# Reading an Acidic, Methionine-Lined Helical Face: An Antibody Case Study

How does an antibody hold a surface that is greasy and charged at once? The target is a plasmid stabilization system protein from Verrucomicrobiota, or perhaps one domain of it. Its site is mostly helical: M11, L14, A15 and M18 offer nonpolar surface, while E12, E22 and D37 place negative charge among them. Beside the helices runs a loop, A25 to G27, with backbone groups that can hydrogen-bond. A binder must bury the first, answer the second and reach the third.

The structures and the binding changes described here are both a computational model's predictions; nobody has observed them in an experiment.

Target: MKPIGVHAEAMEELADAMAFYESRAAGLGIDLQEKVDAAFARIQQSPEAWPPHKRGRFRKFFVERFPYVVFYLELPESILIVAIAHASRRPDYWTRRRVAE

The starting antibody, heavy chain then light chain, each numbered sequentially from its first residue: VH: DVQLQESGPSLVKPSQTLSLTCSVTGDSKSSGSLSWIRKFPGNRLEYMGYVNLNGNAYYNPSLKSRISITRDTSKNQYYLDLNSVTTEDTATYYCANLLLSYWGQGTLVTVSA VL: DIVLTQSPATLSVTPGNSVSLSCRASQSVSFFLHWYQQKSHESPRLLIKYVSVRESGIPSRFRGRGRGTRFRLSINSVETEDFGMYFCQQQKGSPWTFGGGTKLEIK

This is the structural model for those sequences.
């Protein structure tokens, strides 16, 4: 299995989301973290199994029970998580993120 | 920006309750959950727990029978109560935001006869 | 509890040289590992969140890497203000835990 890397801005999105949900109920931010981590594991296990995002090289994984989408790109030696995006945000706001590695 | 300040007694006798206050100033009162952490002599850090805006709390299982973390929304203050203390509870106590990115100054509490 | 083991316990370095600090977790913490600095008489200061993301205001000489169970903090060209304690901290498993620390001191 290829190693997973996470773009710095994607990690910032996760941190912000966790803080938001934890302020709503104790443990809810931690639940989000668990579902995102499970998403990373499923992407890593089968990076080609999830829906493509439009006609580019990006794919998407819908996070269980939370309105977030994990966008990723399979590279020759790794998988790069490029965004952890709230479903209500403007589409494709993250597509200009640097993905060279 | 947000400022966090711990306050309370610096000396507590064994078997008493350690009670500390964290006062939050300089930012929105709706800014969220607050965590408590302590540092023992010898540089061991322990996450104690948090309380959220709704007053619901999480506690480290090692402390669960003795700890209470609460808040007063009208005063923008958060409280730590640790019951039945022993000399092993001697530590510097910190408050911080939920994800521990912003910490108070800390207050040393000594538990001694 | 997830145990974080930091090595070395003490690291002596001459200013201008580079160092690397280790943190090993007893089970996977995925990417939920953070690094803190604590100087004498100060509160812990978040340096690196989520393995590799520098907190705002942290100099670029601090870099984190790793995943799963093995993590490193690198300090390129150590400066005199960098001496102090360094802790890793995991936020994957309950309860959240810290490593035992590495003391960075002048050689």
């Amino acid at each position: 299995m290829k190693p997973i890397g996470v773009h710095a801005e994607a990690m910032e999105e996760l941190a912000d989301a966790m803080a938001f949900y934890e302020s709503r109920a104790a443990g809810l931010g931690i639940d989000l973290q668990e579902k995102v981590d499970a998403a990373f594991a499923r992407i890593q296990q089968s990076p080609e199994a999830w829906p493509p995002h439009k006609r580019g090289r990006f794919r998407k994984f819908f996070v269980e029970r939370f309105p977030y989408v994990v966008f990723y790109l399979e590279l020759p030696e790794s998988i790069l998580i490029v965004a952890i995006a709230h479903a209500s945000r403007r589409p494709d706001y993250w597509t200009r993120r640097r993905v060279a590695e | 920006d947000v400022q966090l300040q711990e306050s309370g007694p610096s000396l507590v006798k064994p078997s008493q309750t350690l009670s500390l206050t964290c006062s939050v100033t300089g930012d929105s009162k709706s800014s969220g959950s607050l965590s408590w952490i302590r540092k023992f002599p010898g540089n061991r850090l322990e996450y104690m727990g948090y309380v959220n805006l709704n007053g619901n709390a999480y506690y480290n299982p090692s402390l669960k029978s003795r700890i209470s973390i609460t808040r007063d929304t009208s005063k923008n203050q958060y409280y730590l109560d640790l019951n039945s203390v022993t000399t092993e509870d001697t530590a510097t106590y910190y408050c911080a935001n939920l994800l521990l990115s912003y910490w108070g100054q800390g207050t040393l509490v000594t538990v001694s006869a | 509890d997830i145990v974080l083991t930091q090595s070395p316990a003490t690291l002596s370095v001459t200013p201008g040289n580079s160092v690397s600090l280790s943190c090993r977790a007893s089970q996977s913490v995925s990417f939920f590992l953070h690094w803190y600095q604590q100087k004498s008489h100060e509160s812990p200061r978040l340096l690196i969140k989520y393995v590799s993301v520098r907190e705002s205001g942290i100099p670029s000489r601090f870099r984190g890497r790793g995943r799963g169970t093995r993590f490193r903090l690198s300090i390129n060209s150590v400066e005199t203000e960098d001496f102090g304690m360094y802790f890793c901290q995991q936020q994957k498993g309950s309860p959240w835990t810290f490593g035992g620390g590495t003391k960075l001191e002048i050689k």

This antibody is the first "current lead". Each mutant is built on the current lead and replaces it only if it is superior.

## 1. Heavy Y50S/light Y50K

What happens when both chains give up a tyrosine? Heavy Y50, in CDR-H2, packs on the target's E22 and hydrogen-bonds to it and to the backbone of G27. Light Y50, in CDR-L2, packs on the target's M11 and A15. The mutations are heavy Y50S and light Y50K.

The double mutant is far inferior by the score, and the lead stays. The model cannot place either new residue reliably. Two aromatic contacts go at once, probably a serious loss, but the pair does not show which matters more.

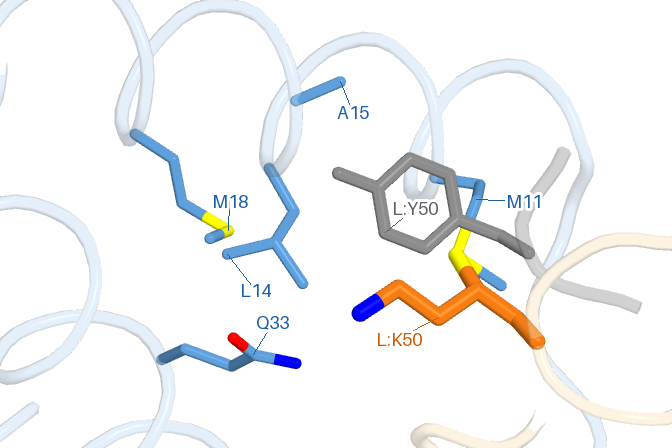
Close-up of light Y50K with target residues M11, L14, A15, M18 and Q33; the old side chain is gray, the new one orange and the target blue. Only one of the repeated predictions is pictured each time, with dashes for its possible hydrogen bonds; the text follows the consensus of the predictions, so the two can differ.

## 2. Heavy Y50N

What if heavy Y50 changes alone, to a smaller side chain that can still hydrogen-bond? The mutation is Y50N, and the contacts at stake are again those with the target's E22 and G27.

By the score this mutant is far inferior, so the lead is unchanged. Asparagine's placement is not trustworthy either. A likely reason is size: it is polar, but has much less surface to lay against E22.

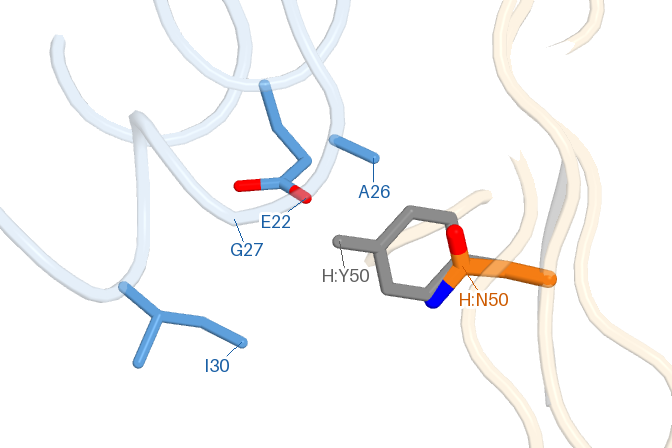
Heavy Y50N laid onto the earlier design's pose, with target residues E22, A26, G27 and I30.

## 3. Heavy S31I

Can a residue that touches nothing be put to work? Heavy S31, in CDR-H1, has no steady contact with the target. The mutation S31I offers a larger, nonpolar side chain.

The score puts the mutant about level with the lead, which stays. I31 makes no steady contact either. Elsewhere, heavy L53 gains packing on the target's S23 and light F31 loses its packing on F40. With no contact of its own, the new side chain has little obvious way to help.

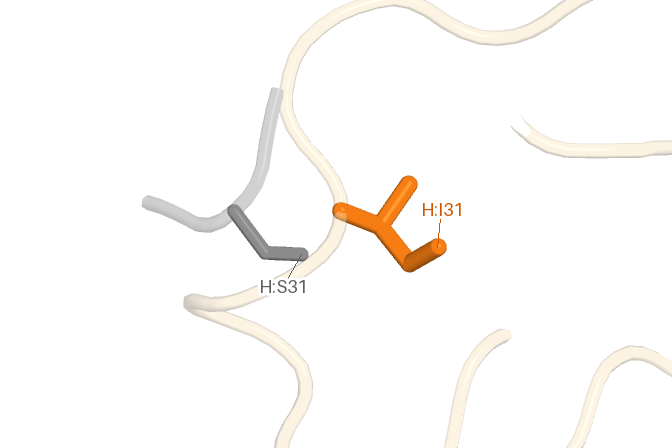
Heavy S31I with the old binder laid onto the new pose; no target residue is close enough to be drawn.

## 4. Heavy N54A

Does a glancing polar contact matter? Heavy N54, in CDR-H2, only brushes the target's S23 and R24. The mutation N54A removes its polar group.

The mutant is inferior by the score, and the lead holds. The model has no dependable position for A54. Perhaps a polar side chain suits this polar stretch better than a bare methyl group, though such slight contacts explain the result only in part.

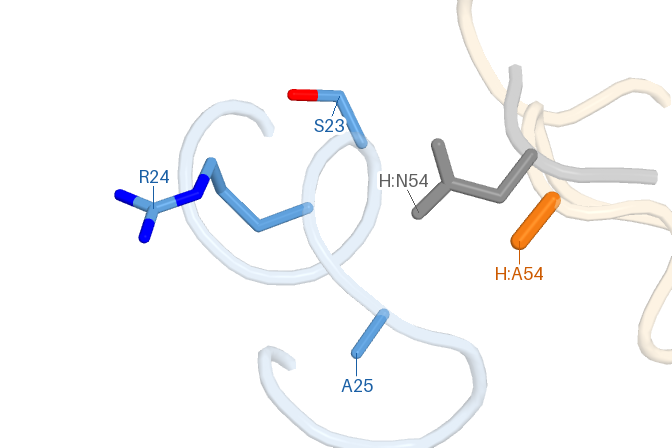
Close-up of heavy N54A with target residues S23, R24 and A25.

## 5. Heavy N56E

What might a longer, charged side chain do near the target's loop? Heavy N56, also in CDR-H2, grazes the target's A26. The mutation is N56E.

This mutant is superior by the score and becomes the current lead. The side chain of E56 now hydrogen-bonds to the backbone of A26, probably because it has the extra length to get there. Other contacts shift too: heavy N52 hydrogen-bonds to the backbone of S23, heavy L53 packs on S23 and heavy L98 on A19, while light V53 lets go of M11.

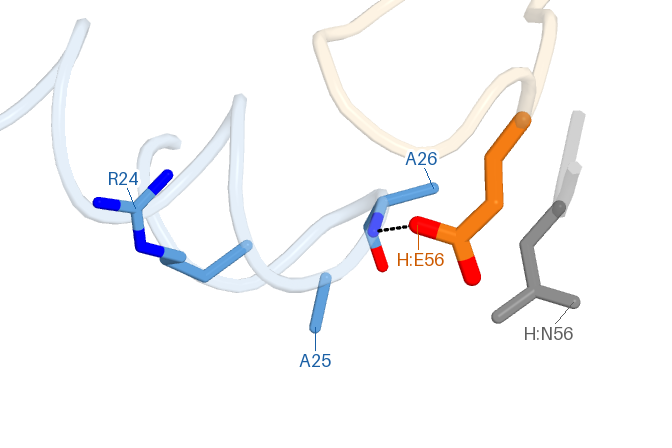
Close-up of heavy N56E with target residues R24, A25 and A26.

## 6. Light V53W

If nonpolar contact is good, is more of it better? Light V53, in CDR-L2, packs on the target's A8 in the current lead. The mutation V53W swaps a compact side chain for the largest one available.

The score makes this mutant far inferior, and E56 stays in an otherwise unchanged lead. No reliable placement emerges for W53. The simplest inference is that the space beside A8 suits valine and is too tight for tryptophan.

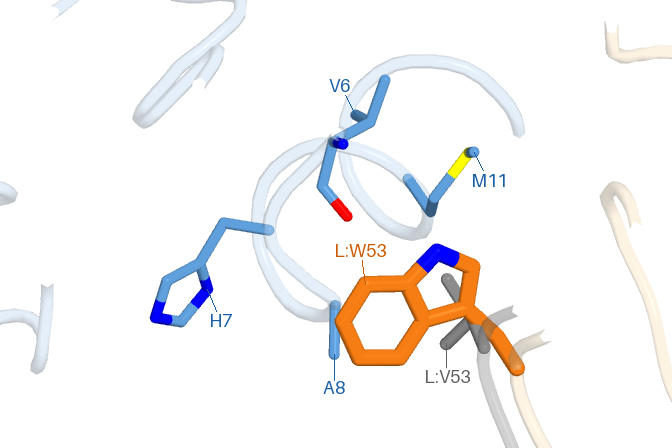
Close-up of light V53W with target residues V6, H7, A8 and M11.

## 7. Light S30G/light K49R

Are two positive side chains interchangeable opposite an acid? Light K49, a framework residue beside CDR-L2, forms a salt bridge with the target's E12. Light S30, in CDR-L1, hydrogen-bonds to D37. The mutations are K49R and S30G.

Together they are inferior by the score; the lead stays. R49 only skims E12 and A15, and G30 has no side chain with which to bond to D37. Contacts also vanish at heavy N52, heavy L98 and light F31, while light V53 regains M11. The loss cannot be assigned to either mutation.

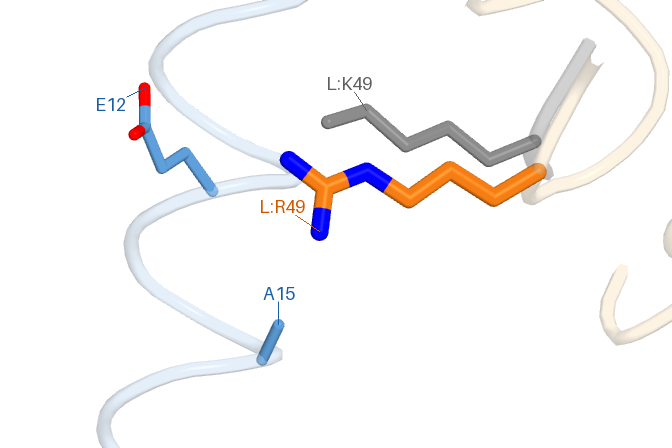
Close-up of light K49R with target residues E12 and A15.

## 8. Heavy N52Q

Does one extra carbon matter? Heavy N52, in CDR-H2, hydrogen-bonds through its side chain to the backbone of the target's E22 and S23, and packs on S23. The mutation N52Q keeps the same amide group on a longer arm.

It is far inferior by the score, and N52 remains. The model finds no credible position for Q52. Since the chemistry is the same, length is the likely culprit.

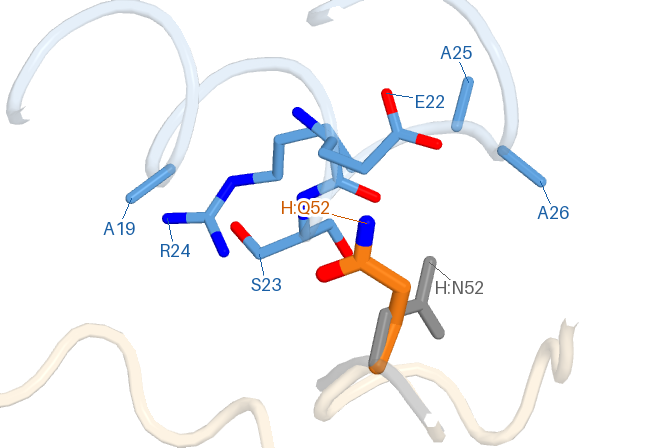
Heavy N52Q laid onto the earlier design's pose, with target residues A19, E22, S23, R24, A25 and A26.

## 9. Heavy L99R/light F32Y

Can the middle of the interface take more polarity? Heavy L99, in CDR-H3, packs on the target's A15. Light F32, in CDR-L1, packs on L14, Q33 and D37. The mutations are L99R and F32Y.

By the score the pair is inferior, and the lead carries on. Y32 gains a hydrogen bond to D37 and packs on M18, Q33 and D37, but no longer on L14. R99 makes only faint contact with M18, A19 and Q33. Bonds from heavy N52 to S23 and light S30 to D37 are lost, as is heavy L98's packing on A19. A charge replacing a greasy contact may be costly, but the two mutations are not separated.

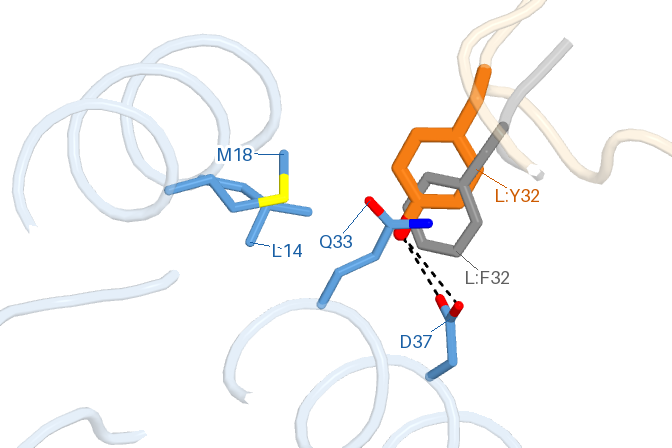
Close-up of light F32Y with target residues L14, M18, Q33 and D37.

## 10. Heavy N52H

Could a ring serve where heavy N52 sits? The contacts at stake are the same: side-chain hydrogen bonds to the backbone of the target's E22 and S23, and packing on S23. The mutation is N52H.

The mutant is far inferior by the score, and the lead is kept. H52 has no trustworthy pose. Like glutamine, histidine is bulkier than asparagine, which suggests a site with little room to spare.

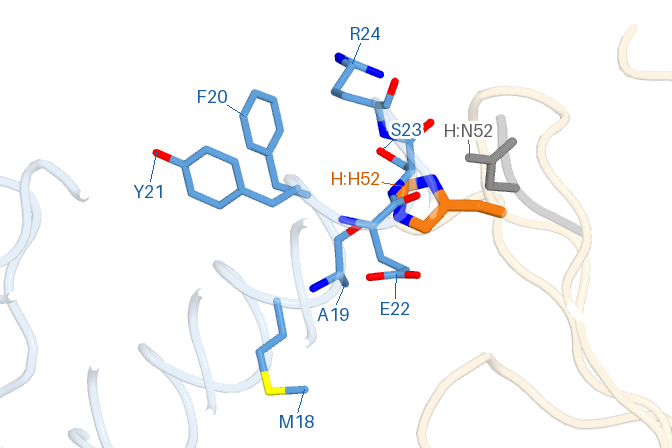
Heavy N52H laid onto the earlier design's pose, with target residues M18, A19, F20, Y21, E22, S23 and R24.

## 11. Heavy S33V

What does a small polar residue contribute at the edge of CDR-H1? Heavy S33 has only slight contact with the target's S23. The mutation S33V trades its hydroxyl for a branched, nonpolar side chain.

The score calls this mutant superior, so V33 joins E56 in the new lead. V33 packs on S23, plausibly because it has more nonpolar surface to bury. Light V53 also packs on M11 and light W96 on M18, though heavy N52 loses its bond to the backbone of S23.

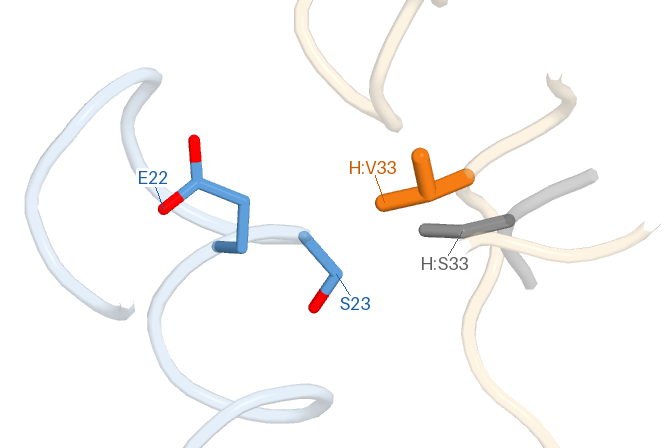
Close-up of heavy S33V with target residues E22 and S23.

## 12. Heavy L98F/light F31L

Where should an aromatic ring go, on the heavy side or the light? Heavy L98, in CDR-H3, packs on the target's E22. Light F31, in CDR-L1, packs on I4, M11 and F40. The mutations L98F and F31L move a ring from one chain to the other.

The double mutant is superior by the score, and both mutations enter the lead. F98 packs on M18, A19 and E22, while L31 keeps only F40. Heavy V33 now reaches E22 as well, and light W96 loses M18. The broader contact of F98 is a plausible source of the gain, but the pair leaves that unproven.

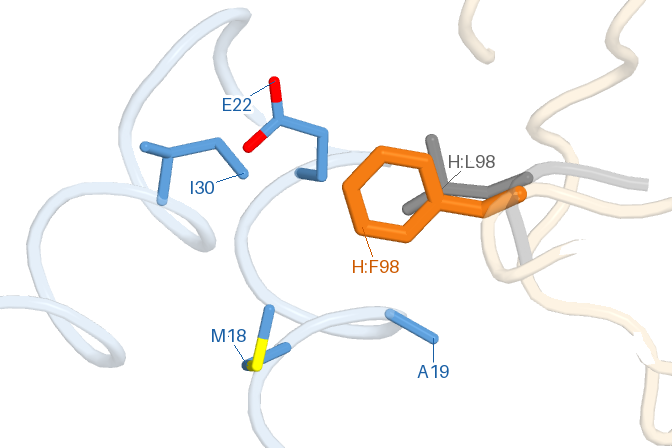
Close-up of heavy L98F with target residues M18, A19, E22 and I30.

## 13. Heavy L53A

How much of heavy L53's role depends on its side chain? This CDR-H2 residue packs on the target's S23 and shares a backbone-to-backbone hydrogen bond with it. The mutation is L53A.

Mutant and lead are about equal by the score, so the lead stays. A53 still packs on S23, but the backbone bond is no longer seen. Perhaps little of leucine's bulk is needed against so small a partner.

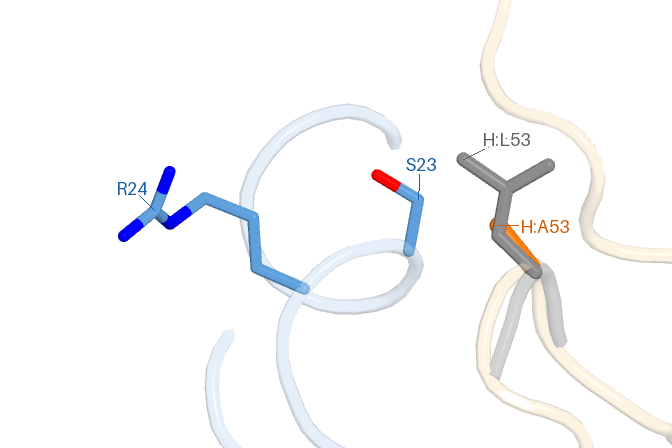
Close-up of heavy L53A with target residues S23 and R24.

## 14. Heavy Y50L

Is it the hydroxyl of heavy Y50 that counts, or its bulk? In the current lead this residue packs on the target's E22 and hydrogen-bonds to it. The mutation Y50L keeps much of the size and drops the polar group.

The score barely separates the two, and Y50 stays. L50 only lightly touches E22, while light W96 packs on I30. Alongside the failed asparagine, this hints that bulk matters more here than the hydrogen bond, though the two were tried in different leads.

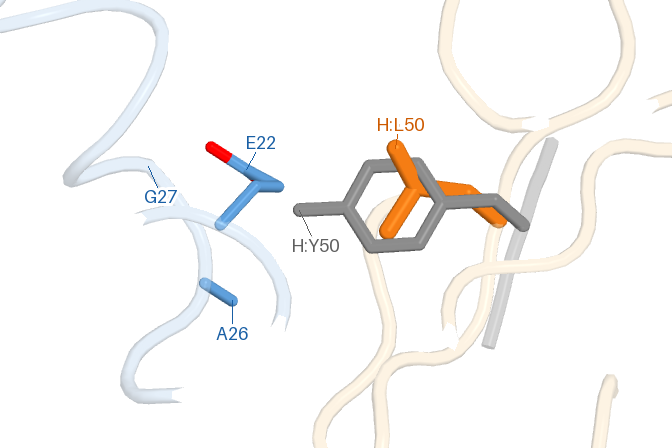
Close-up of heavy Y50L with target residues E22, A26 and G27.

## 15. Heavy E56S

Does heavy E56 still matter now that its surroundings have changed? Its side chain hydrogen-bonds to the backbone of the target's A26, and it packs there too. The mutation E56S leaves a short polar group.

This one is inferior by the score, and E56 remains. S56 merely grazes A26. As with the original asparagine, the shorter side chain probably falls short of the loop.

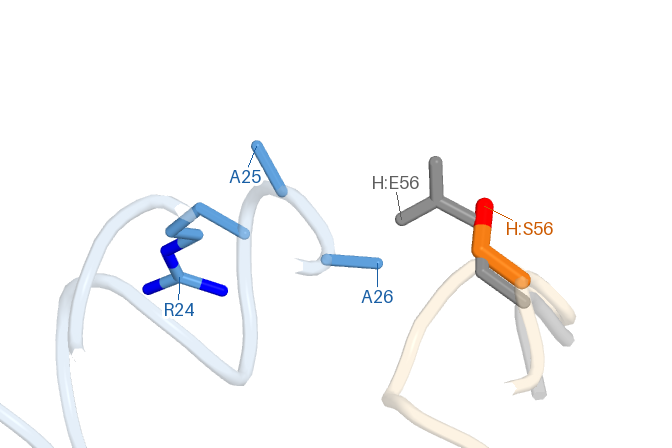
Close-up of heavy E56S with target residues R24, A25 and A26.

## 16. Light K49N

What is the salt bridge from light K49 to the target's E12 worth? The mutation K49N removes the positive charge and tests it alone.

The answer is about level by the score; the lead keeps K49. N49 has no steady contact with the target. However, light E55, a negative residue sitting close to E12 in the lead, is no longer near it. Relief from that repulsion may offset the lost attraction.

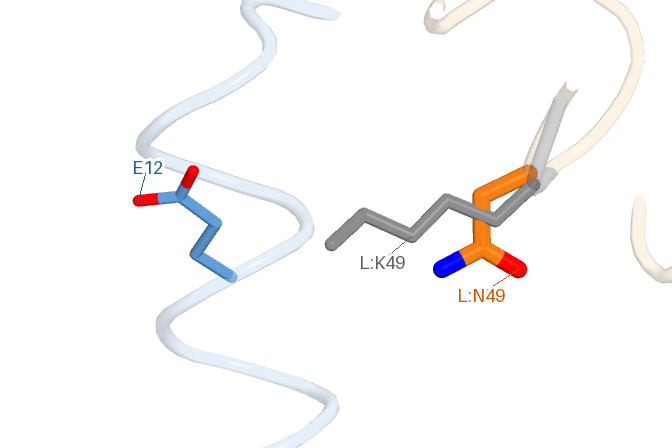
Close-up of light K49N with target residue E12.

## 17. Heavy F98Y

Would a hydroxyl improve the ring at heavy 98? F98 packs on the target's M18, A19 and E22. The mutation is F98Y.

By the score there is little to choose between them, and F98 stays. Y98 keeps all three packing contacts and adds a hydrogen bond to E22. The cost of stripping water from the hydroxyl may cancel the benefit.

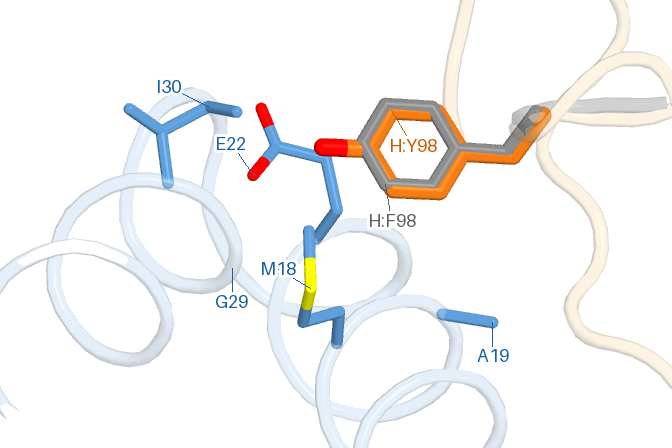
Close-up of heavy F98Y with target residues M18, A19, E22, G29 and I30.

## 18. Heavy S31N

Heavy S31 now packs on the target's A19, and its backbone hydrogen-bonds to S23. Does that make its identity matter? The mutation is S31N.

The mutant is again on a par with the lead by the score, and S31 is retained. N31 makes no steady contact, but heavy F98 gains packing on I30, which may compensate.

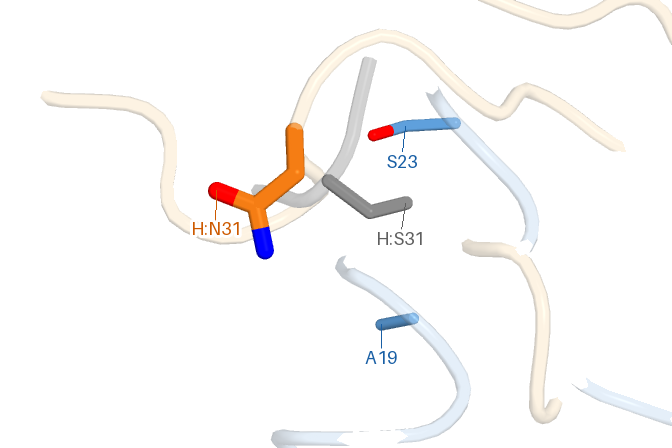
Close-up of heavy S31N with target residues A19 and S23.

## The design that remains

The overall best is the lead from mutant 12, carrying heavy S33V, N56E and L98F with light F31L. It is far superior to the starting antibody by the score, and its interface is modelled with confidence.

Final design, heavy chain then light chain: VH: DVQLQESGPSLVKPSQTLSLTCSVTGDSKSSGVLSWIRKFPGNRLEYMGYVNLNGEAYYNPSLKSRISITRDTSKNQYYLDLNSVTTEDTATYYCANFLLSYWGQGTLVTVSA VL: DIVLTQSPATLSVTPGNSVSLSCRASQSVSLFLHWYQQKSHESPRLLIKYVSVRESGIPSRFRGRGRGTRFRLSINSVETEDFGMYFCQQQKGSPWTFGGGTKLEIK

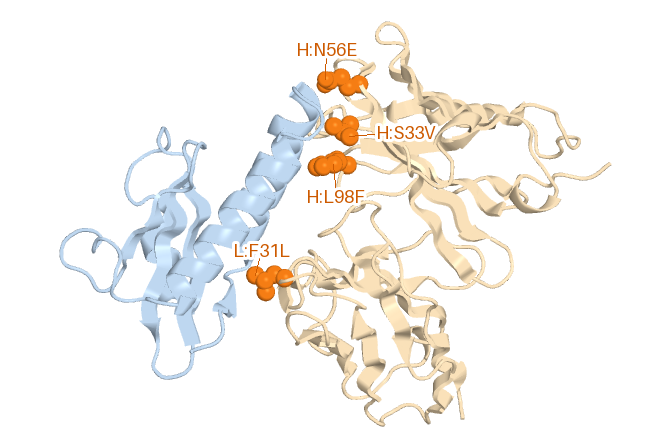
The whole final complex, target pale blue and binder pale orange, with the side chains that differ from the start as orange spheres.

## What this target wants from a binder

The predictions favor a heavy chain that covers the helix end around the target's E22 and reaches into the loop beside it. Position 52 wants asparagine: both larger replacements fail badly. Position 56 wants a side chain long enough to bond with the backbone of A26; glutamate does this, while asparagine and serine do not. Position 50 wants bulk, tyrosine or leucine, rather than small polar groups. Position 33 favors valine over serine, and position 54 favors asparagine over alanine. At 98 an aromatic ring looks good, with or without a hydroxyl, although its gain arrived together with light F31L. Heavy 31 and 53 tolerate change.

On the light chain, position 53 wants something compact, such as valine, and tryptophan is best avoided. K49 pairs with E12 but appears dispensable. Light S30 and K92 both engage D37, yet S30 was changed only alongside K49, and K92 never was, so their worth stays open. The same doubt covers heavy L99 and light F32, which were altered only together.

The broad lesson is to match size before adding chemistry: in these predictions, an extra hydrogen bond or a larger ring helps only where the surface has room and use for it.